Mutating a nanobody against a HigA family antitoxin

A phenylalanine projects from a helix of the target, with an arginine one turn along and a short loop of glycine and threonines just before it. This patch belongs to a HigA family addiction module antitoxin from an unclassified Terasakiella, and the binder was a 125-residue nanobody. All structures and binding effects described here were computed, and none was measured.

Target sequence, possibly one domain of the protein: MTQDIIRREDLHKIDFSDICDGGTLVPVHPGEIILEDFLKPLDMTPYRLAKELHVPVNRMTAIVNGERAVTVDTGMRLSKFFGTTVEFWLRLQNAYDMSVTKVDLSKITPCNETAIQ

Starting nanobody sequence: QVQLQESGGGLVQPGGSLRLSCAASGLFFDAYAMGWFRQAPGKEREFVAMITGNGESTDYADSVKGRFTISRDNGKNTVYLQMDSLKPEDTAVYYCAAGVPQRSGDRLTVLPKSWGQGTQVTVSS

The predicted pose of the binder on its target:
């Protein structure tokens, strides 16, 4: 079995259908995952989740609305409550941040191309 | 959408052992609680065992405690059910399920989002 064969069964199949629609990976805010994959199936409100996590209600509603990032602190609380790994939330947030962050890199020279050393 | 495929069922004598496997496709396996359920002919599907996505919590139906062990390998996207000391009343189709953890009374179970196709376990002399 070679790694250069890109036919692994999970290449275009994402476990969460609300993340991957029609075989196209779309970056989504972690708040959408909280809402669609956890809260709605459990018939639970963001208000109730905030109380269970011992965080301010406005923090939770802002996260669910895609207006606030899931921090490590919130990710640890979510992982405890829902039984996920903490890494799941951090990967999801990082992927979202990478998809929306714009940085001008044109003035940065790679270290291996500088005259240093 | 999670796709689940069970394997490892078969015919075994009372007192014997089987190990069921459930392979899941996808990158987010470690978010799912995984569960095993079973359905004997003419009966409702019943909870057997569950494990949280991070593997830190497990729970079992009273009828299988001490005999069955659930485990998961998130590196292989696989959940297992080791079934020891099998009895004829364990005969059923066993289903793998993925979903969210849910408290039901004093037991932790899984609210399923996805199901596998099932694998038959038959315990008979």

Residues are numbered sequentially along each chain, without an antibody numbering scheme. In the starting model, the nanobody's first binding loop, CDR1, lay against the target's Thr85, Phe88 and Arg91. CDR2 met the target loop from Gly83 to Thr85, and CDR3 reached Asp37, Phe38, Pro41 and Leu42 on a helical stretch. A script chose the mutations, and each candidate was built on and compared with the best design so far, called the reference.

Candidate 1. Two CDR1 mutations put isoleucine in place of Phe28 and tryptophan in place of Phe29. Phe28 had rested against the target's Ile19, Phe88 and Leu92, while Phe29 had no lasting contact. Predicted affinity was essentially unchanged, and the starting design remained the reference. In a shifted pose, Ile28 touched only Phe88, Trp29 found no steady partner, and the binder's Gln102 reached the target's Leu42. A large ring at position 28 therefore seemed dispensable.

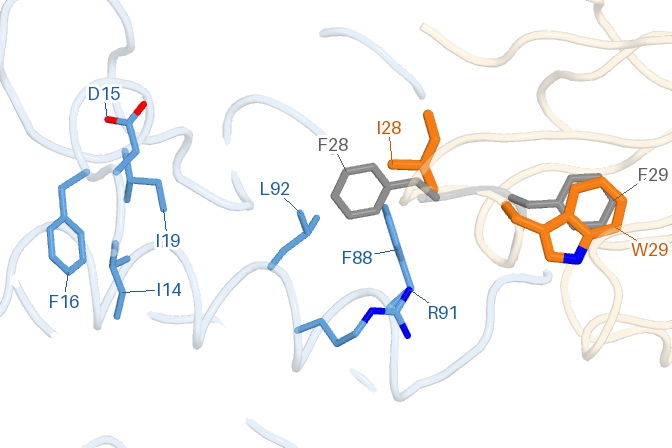
Isoleucine in place of Phe28 and tryptophan in place of Phe29, with old side chains in gray, new ones in orange, and target residues including Ile19, Phe88 and Leu92 in blue. These views use one predicted model apiece and draw its polar contacts as dashes; only those that persist from model to model count as bonds in the text.

Candidate 2. In CDR2, threonine went in place of Asn54, which had lain along the target's Gly83, Thr84 and Thr85 and hydrogen-bonded to the backbone of the first two. The mutation was predicted to destabilize the complex severely and was dropped. No reliable pose emerged, so there were no new contacts to read. Threonine is shorter and branches near the main chain, and it probably could not reproduce the asparagine amide's bond to the target backbone.

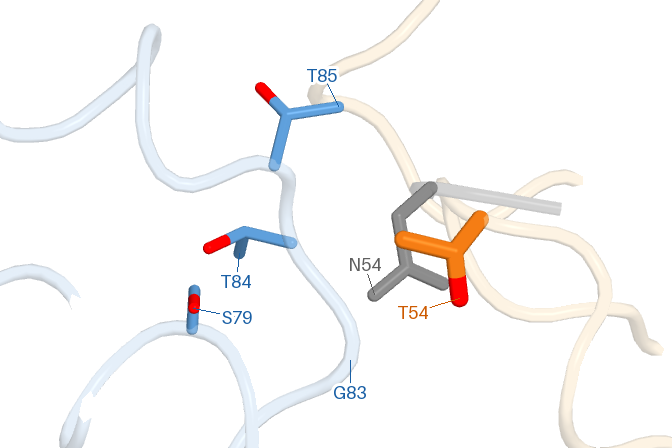
Threonine in place of Asn54, beside the target's Ser79, Gly83, Thr84 and Thr85.

Candidate 3. This candidate had proline in place of Phe28 in CDR1 and valine in place of Leu111 in CDR3. The phenylalanine had covered the target's Ile19, Phe88 and Leu92, and the leucine had leaned on Pro41. The pair was expected to enhance affinity, and the candidate became the reference. Pro28 kept only Phe88, while Val111 grazed Pro41 and Leu42. As the pose moved, the binder's Ala31 met the target's Thr84 and Gln102 met Leu42. Smaller side chains may have let the nanobody settle differently, and proline may have stiffened CDR1, but neither mutation was tested alone.

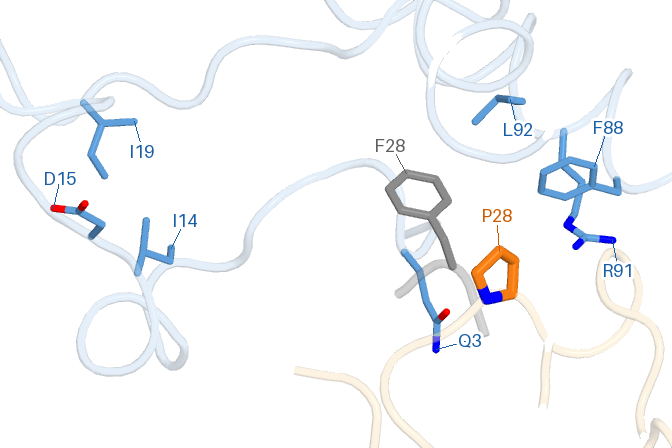
Proline in place of Phe28, near target residues including Ile19, Phe88 and Leu92.

Candidate 4. Lysine was put in place of Gln102, a CDR3 residue lying against the target's Leu42. The resulting nanobody was predicted to bind more tightly, so the lysine was carried forward. The pose shifted, but Lys102 touched the same leucine and formed no salt bridge. Its long hydrocarbon stem may suit a nonpolar neighbor, although the contacts alone did not explain the gain.

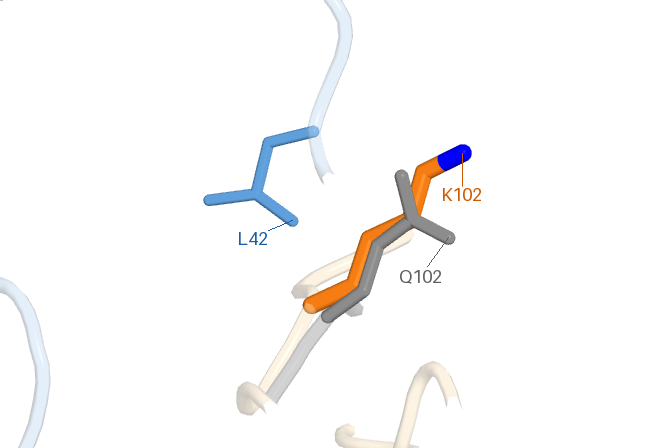
Lysine in place of Gln102, next to the target's Leu42.

Candidate 5. Asparagine was tried in place of Ser57, a CDR2 residue with no persistent target contact. The complex was predicted to be about as stable as before, and the reference stood. Asn57 also stayed clear of the target, though the binder's Pro28 picked up a contact with the target's Phe16. Exchanging small polar residues away from the interface presumably mattered little.

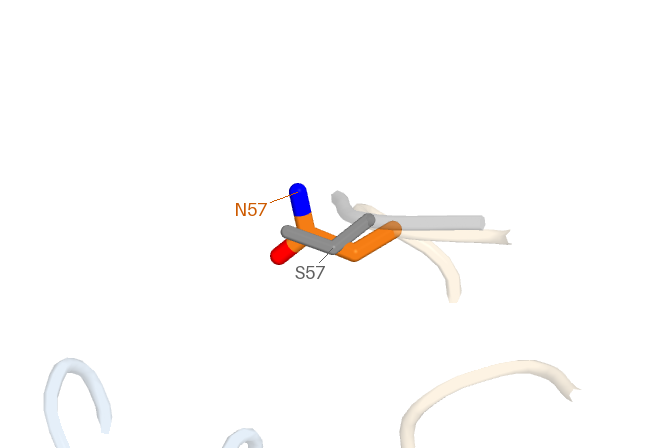
Asparagine in place of Ser57, with no target residue close enough to be drawn.

Candidate 6. Phenylalanine in place of Ala31 in CDR1 came with threonine in place of Pro101 in CDR3. The alanine had touched the target's Phe88, and the proline its Phe82. Together the mutations were expected to reduce affinity sharply, and both were discarded. The candidate could not be placed on the target with confidence. A ring may have been too bulky where a methyl group already met Phe88, or losing the proline may have loosened CDR3.

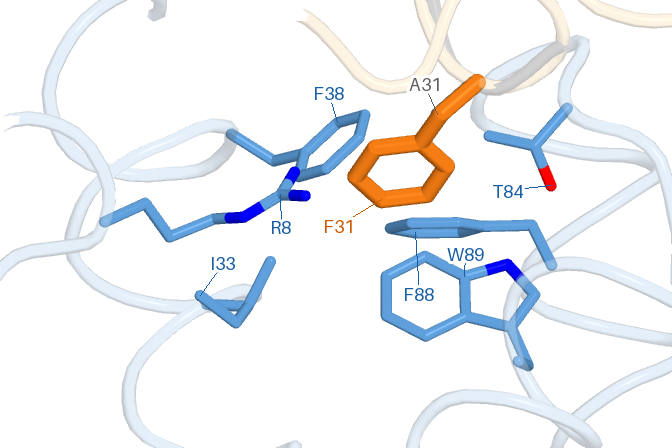
Phenylalanine in place of Ala31, laid onto the reference pose near the target's Phe38, Thr84 and Phe88.

Candidate 7. Aspartate went in place of Glu56 in CDR2, where the glutamate had no regular partner on the target. No appreciable change in affinity was predicted, and the reference was retained. Asp56 was likewise out of contact, so shortening the side chain while keeping its charge probably changed little that the target could sense.

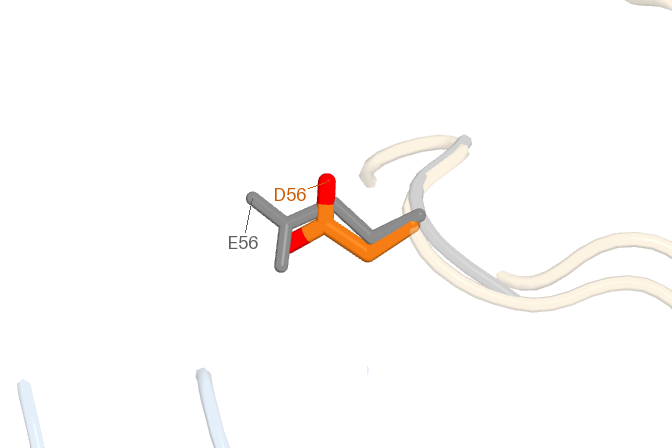
Aspartate in place of Glu56, with the reference laid onto the new pose and no target residue near enough to show.

Candidate 8. The mutations were tryptophan in place of Asp30 in CDR1 and aspartate in place of Thr52 in CDR2. Asp30 had formed a salt bridge with the target's Arg91 and had rested on Thr85, hydrogen-bonding to it both backbone to backbone and through a further bond. Thr52 had sat against the target's Gly83. This candidate was predicted to bind far more weakly and was set aside. It yielded no trustworthy pose. Tryptophan cannot form the salt bridge, and a new charge beside the target loop may also have been costly, so the loss could not be assigned to either one.

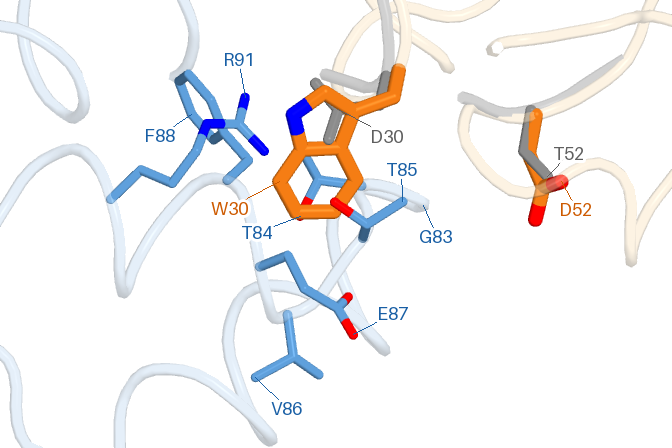
Tryptophan in place of Asp30 and aspartate in place of Thr52, laid onto the reference pose by the target's Gly83, Thr85 and Arg91.

Candidate 9. Glutamine in place of Asp30 was the only mutation, at the CDR1 position that linked the target's Thr85 and Arg91. It was predicted to destabilize the complex greatly, and the aspartate stayed. In the altered pose, Gln30 merely brushed Thr84, Thr85 and Arg91, with neither the hydrogen bonds nor the salt bridge. Polarity alone was apparently insufficient, since glutamine is both longer than aspartate and uncharged.

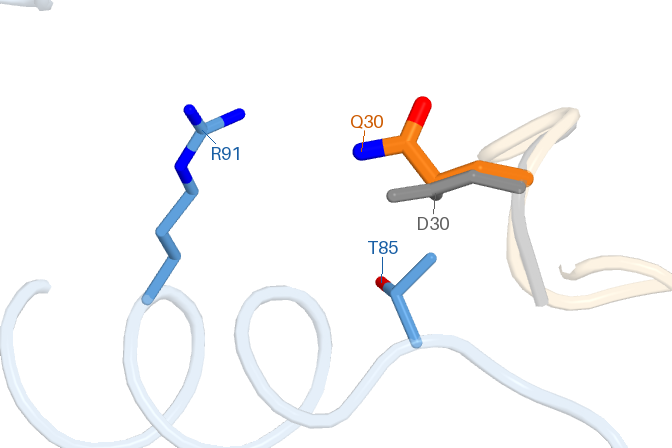
Glutamine in place of Asp30, with the reference laid onto the new pose, beside the target's Thr85 and Arg91.

Candidate 10. Glycine in place of Ala31 in CDR1 was combined with asparagine in place of Ser57 in CDR2. The alanine had pressed on the target's Phe88, and the serine had no steady contact. The combination was predicted to stabilize the complex, and it became the reference. Gly31 only skimmed the target's Phe38, Thr84 and Phe88, and Asn57 remained unengaged. However, the pose shifted so that the binder's Tyr32 settled on Phe38 and Phe88, and its Lys113 lay more closely against the target's Asp37. Because Asn57 alone had been neutral in candidate 5, glycine was the likelier cause. Removing a methyl group may have let the neighboring ring approach the target.

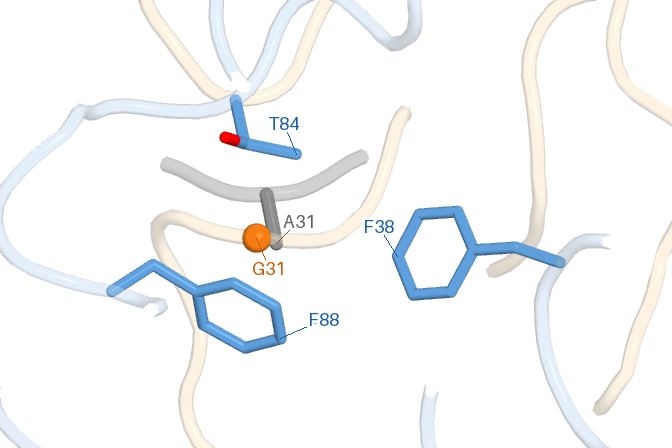
Glycine in place of Ala31, facing the target's Phe38, Thr84 and Phe88.

Candidate 11. Serine went in place of Asp30 in CDR1, and aspartate in place of Asn54 in CDR2. Asp30 had bonded to the target's Thr85 and Arg91 and now also touched Phe88, while Asn54 had followed the loop from Gly83 to Thr85. The mutations were expected to reduce affinity, and neither was kept. With the pose shifted, Ser30 preserved the hydrogen bonds to Thr85 but lost Arg91 and Phe88. Asp54 kept its other contacts but lost the bond to the Thr84 backbone, plausibly because a carboxylate cannot donate a hydrogen bond as an amide can. Either loss could have contributed.

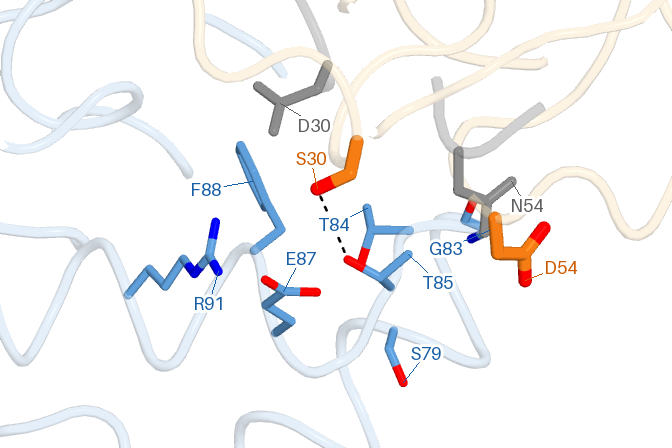
Serine in place of Asp30 and aspartate in place of Asn54, among target residues including Gly83, Thr84, Thr85 and Arg91.

Candidate 12. Adjacent CDR1 mutations put glutamate in place of Asp30 and alanine in place of Gly31. The aspartate had engaged the target's Thr85, Phe88 and Arg91, and the glycine had lightly touched Phe38, Thr84 and Phe88. Much weaker binding was predicted, so the reference was unchanged. The pose moved, and Glu30 kept the salt bridge but lost both hydrogen bonds to Thr85. Ala31 met Phe88, while the binder's Tyr32 came away from the target's Asp37, Phe38 and Phe88. The right charge on a longer side chain seemed not to suffice, though the restored methyl group may have shared the responsibility.

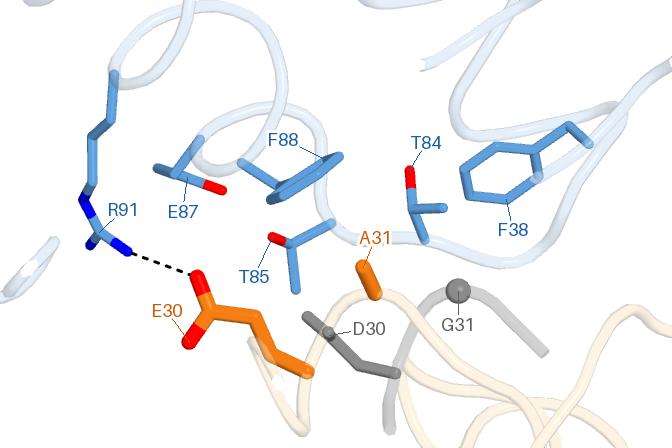
Glutamate in place of Asp30 and alanine in place of Gly31, near the target's Phe38, Thr85, Phe88 and Arg91.

Candidate 13. Serine was put in place of Gly53, a CDR2 residue whose backbone hydrogen-bonded to that of the target's Gly83. The mutation was expected to reduce affinity greatly and was not adopted. Ser53 kept that bond and added others to the backbone of Gly83 and Thr84. Yet the pose shifted, the binder's Asp30 lost its backbone bond and close fit to the target's Thr85, and Asn54 also left Thr85. Even a small side chain here apparently displaced its neighbors, costing more than the new bonds returned.

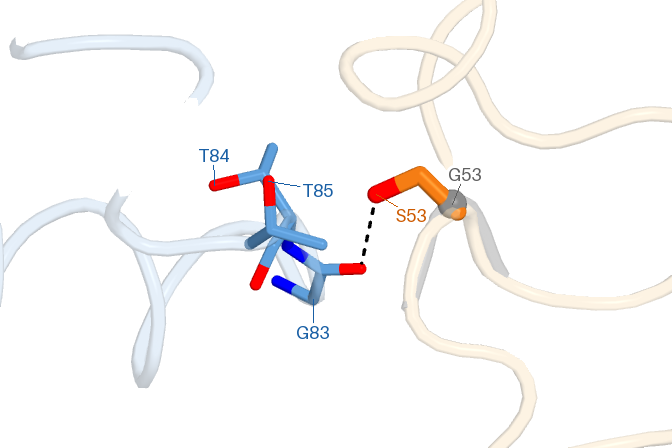
Serine in place of Gly53, with the reference laid onto the new pose, against the target's Gly83, Thr84 and Thr85.

Candidate 14. CDR1 received alanine in place of Gly26 and phenylalanine in place of Tyr32. Gly26 had no stable contact, whereas Tyr32 had lain against the target's Asp37, Phe38 and Phe88 and hydrogen-bonded to Asp37. The pair was predicted to destabilize the complex, and both were left behind. In the new pose, Ala26 glanced off the target's Cys20 and Gly23. Phe32 kept the tyrosine's three neighbors and added Phe16 and Ile19, but had no hydroxyl for the hydrogen bond. That bond may have been worth more than the added nonpolar contact, although an effect of Ala26 could not be excluded.

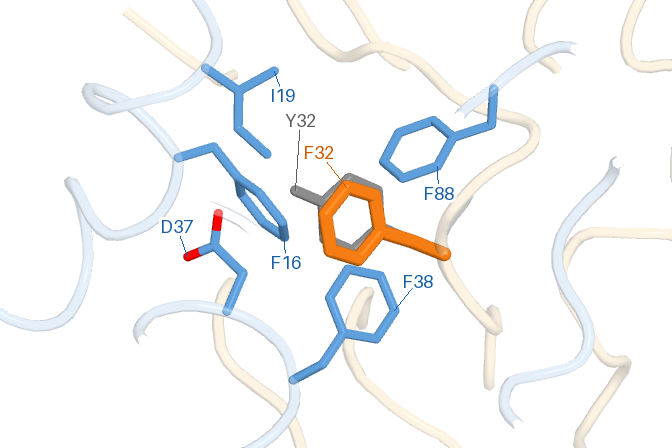
Phenylalanine in place of Tyr32, with the reference laid onto the new pose, among the target's Phe16, Ile19, Asp37, Phe38 and Phe88.

Candidate 15. Alanine in place of Gly31 in CDR1 was paired with isoleucine in place of Val111 in CDR3. The glycine had been in slight contact with the target's Phe38, Thr84 and Phe88, and the valine had rested on Pro41. This nanobody was predicted to bind more weakly, and the reference held. The pose shifted, with Ile111 on Leu42 and Ala31 on Phe88, and the binder's Tyr32 again lost Asp37, Phe38 and Phe88. The repeated loss suggested that a methyl group at position 31 kept the tyrosine from seating, though the isoleucine may also have played a part.

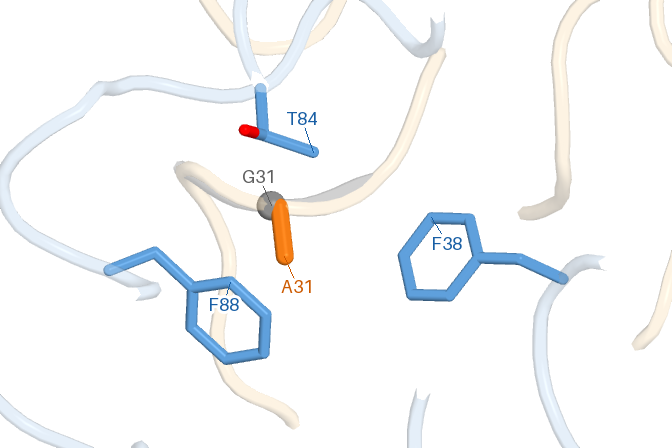
Alanine in place of Gly31, with the reference laid onto the new pose, near the target's Phe38, Thr84 and Phe88.

The best design overall was candidate 10, which differed from the start by Pro28, Gly31, Asn57, Lys102 and Val111. It was predicted to bind far more tightly than the starting nanobody, and its modelled interface was of moderate confidence.

Final nanobody sequence: QVQLQESGGGLVQPGGSLRLSCAASGLPFDGYAMGWFRQAPGKEREFVAMITGNGENTDYADSVKGRFTISRDNGKNTVYLQMDSLKPEDTAVYYCAAGVPKRSGDRLTVVPKSWGQGTQVTVSS

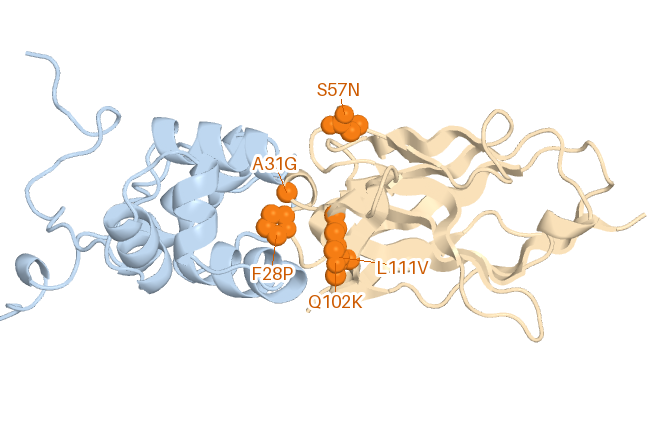
The whole final complex, with the target in pale blue, the nanobody in pale orange and the side chains that differ from the start as orange spheres.

Against this target, the predictions favored a close, polar fit to the loop from Gly83 to Thr85. On the binder, that meant aspartate at position 30, short enough to hold the target's Thr85 and charged to pair with Arg91, together with glycine at 53 and an asparagine amide at 54 to meet the loop's backbone. Thr52 completed this patch. Beside it, glycine at 31 appeared to make room for tyrosine at 32, whose ring lay on the target's Phe38 and Phe88 and which hydrogen-bonded to Asp37. A compact proline at 28 was enough to touch Phe88.

In CDR3, the favored design placed Val100, Val111 and Lys102 on the nonpolar surface of the target's Phe38, Pro41 and Leu42, with Lys113 forming a salt bridge to Asp37. Conservative changes at binder positions 56 and 57 made little predicted difference. The predictions argued against adding a side chain at 31 or 53, lengthening or neutralizing Asp30, replacing the amide of Asn54 and, less certainly, removing the hydroxyl of Tyr32.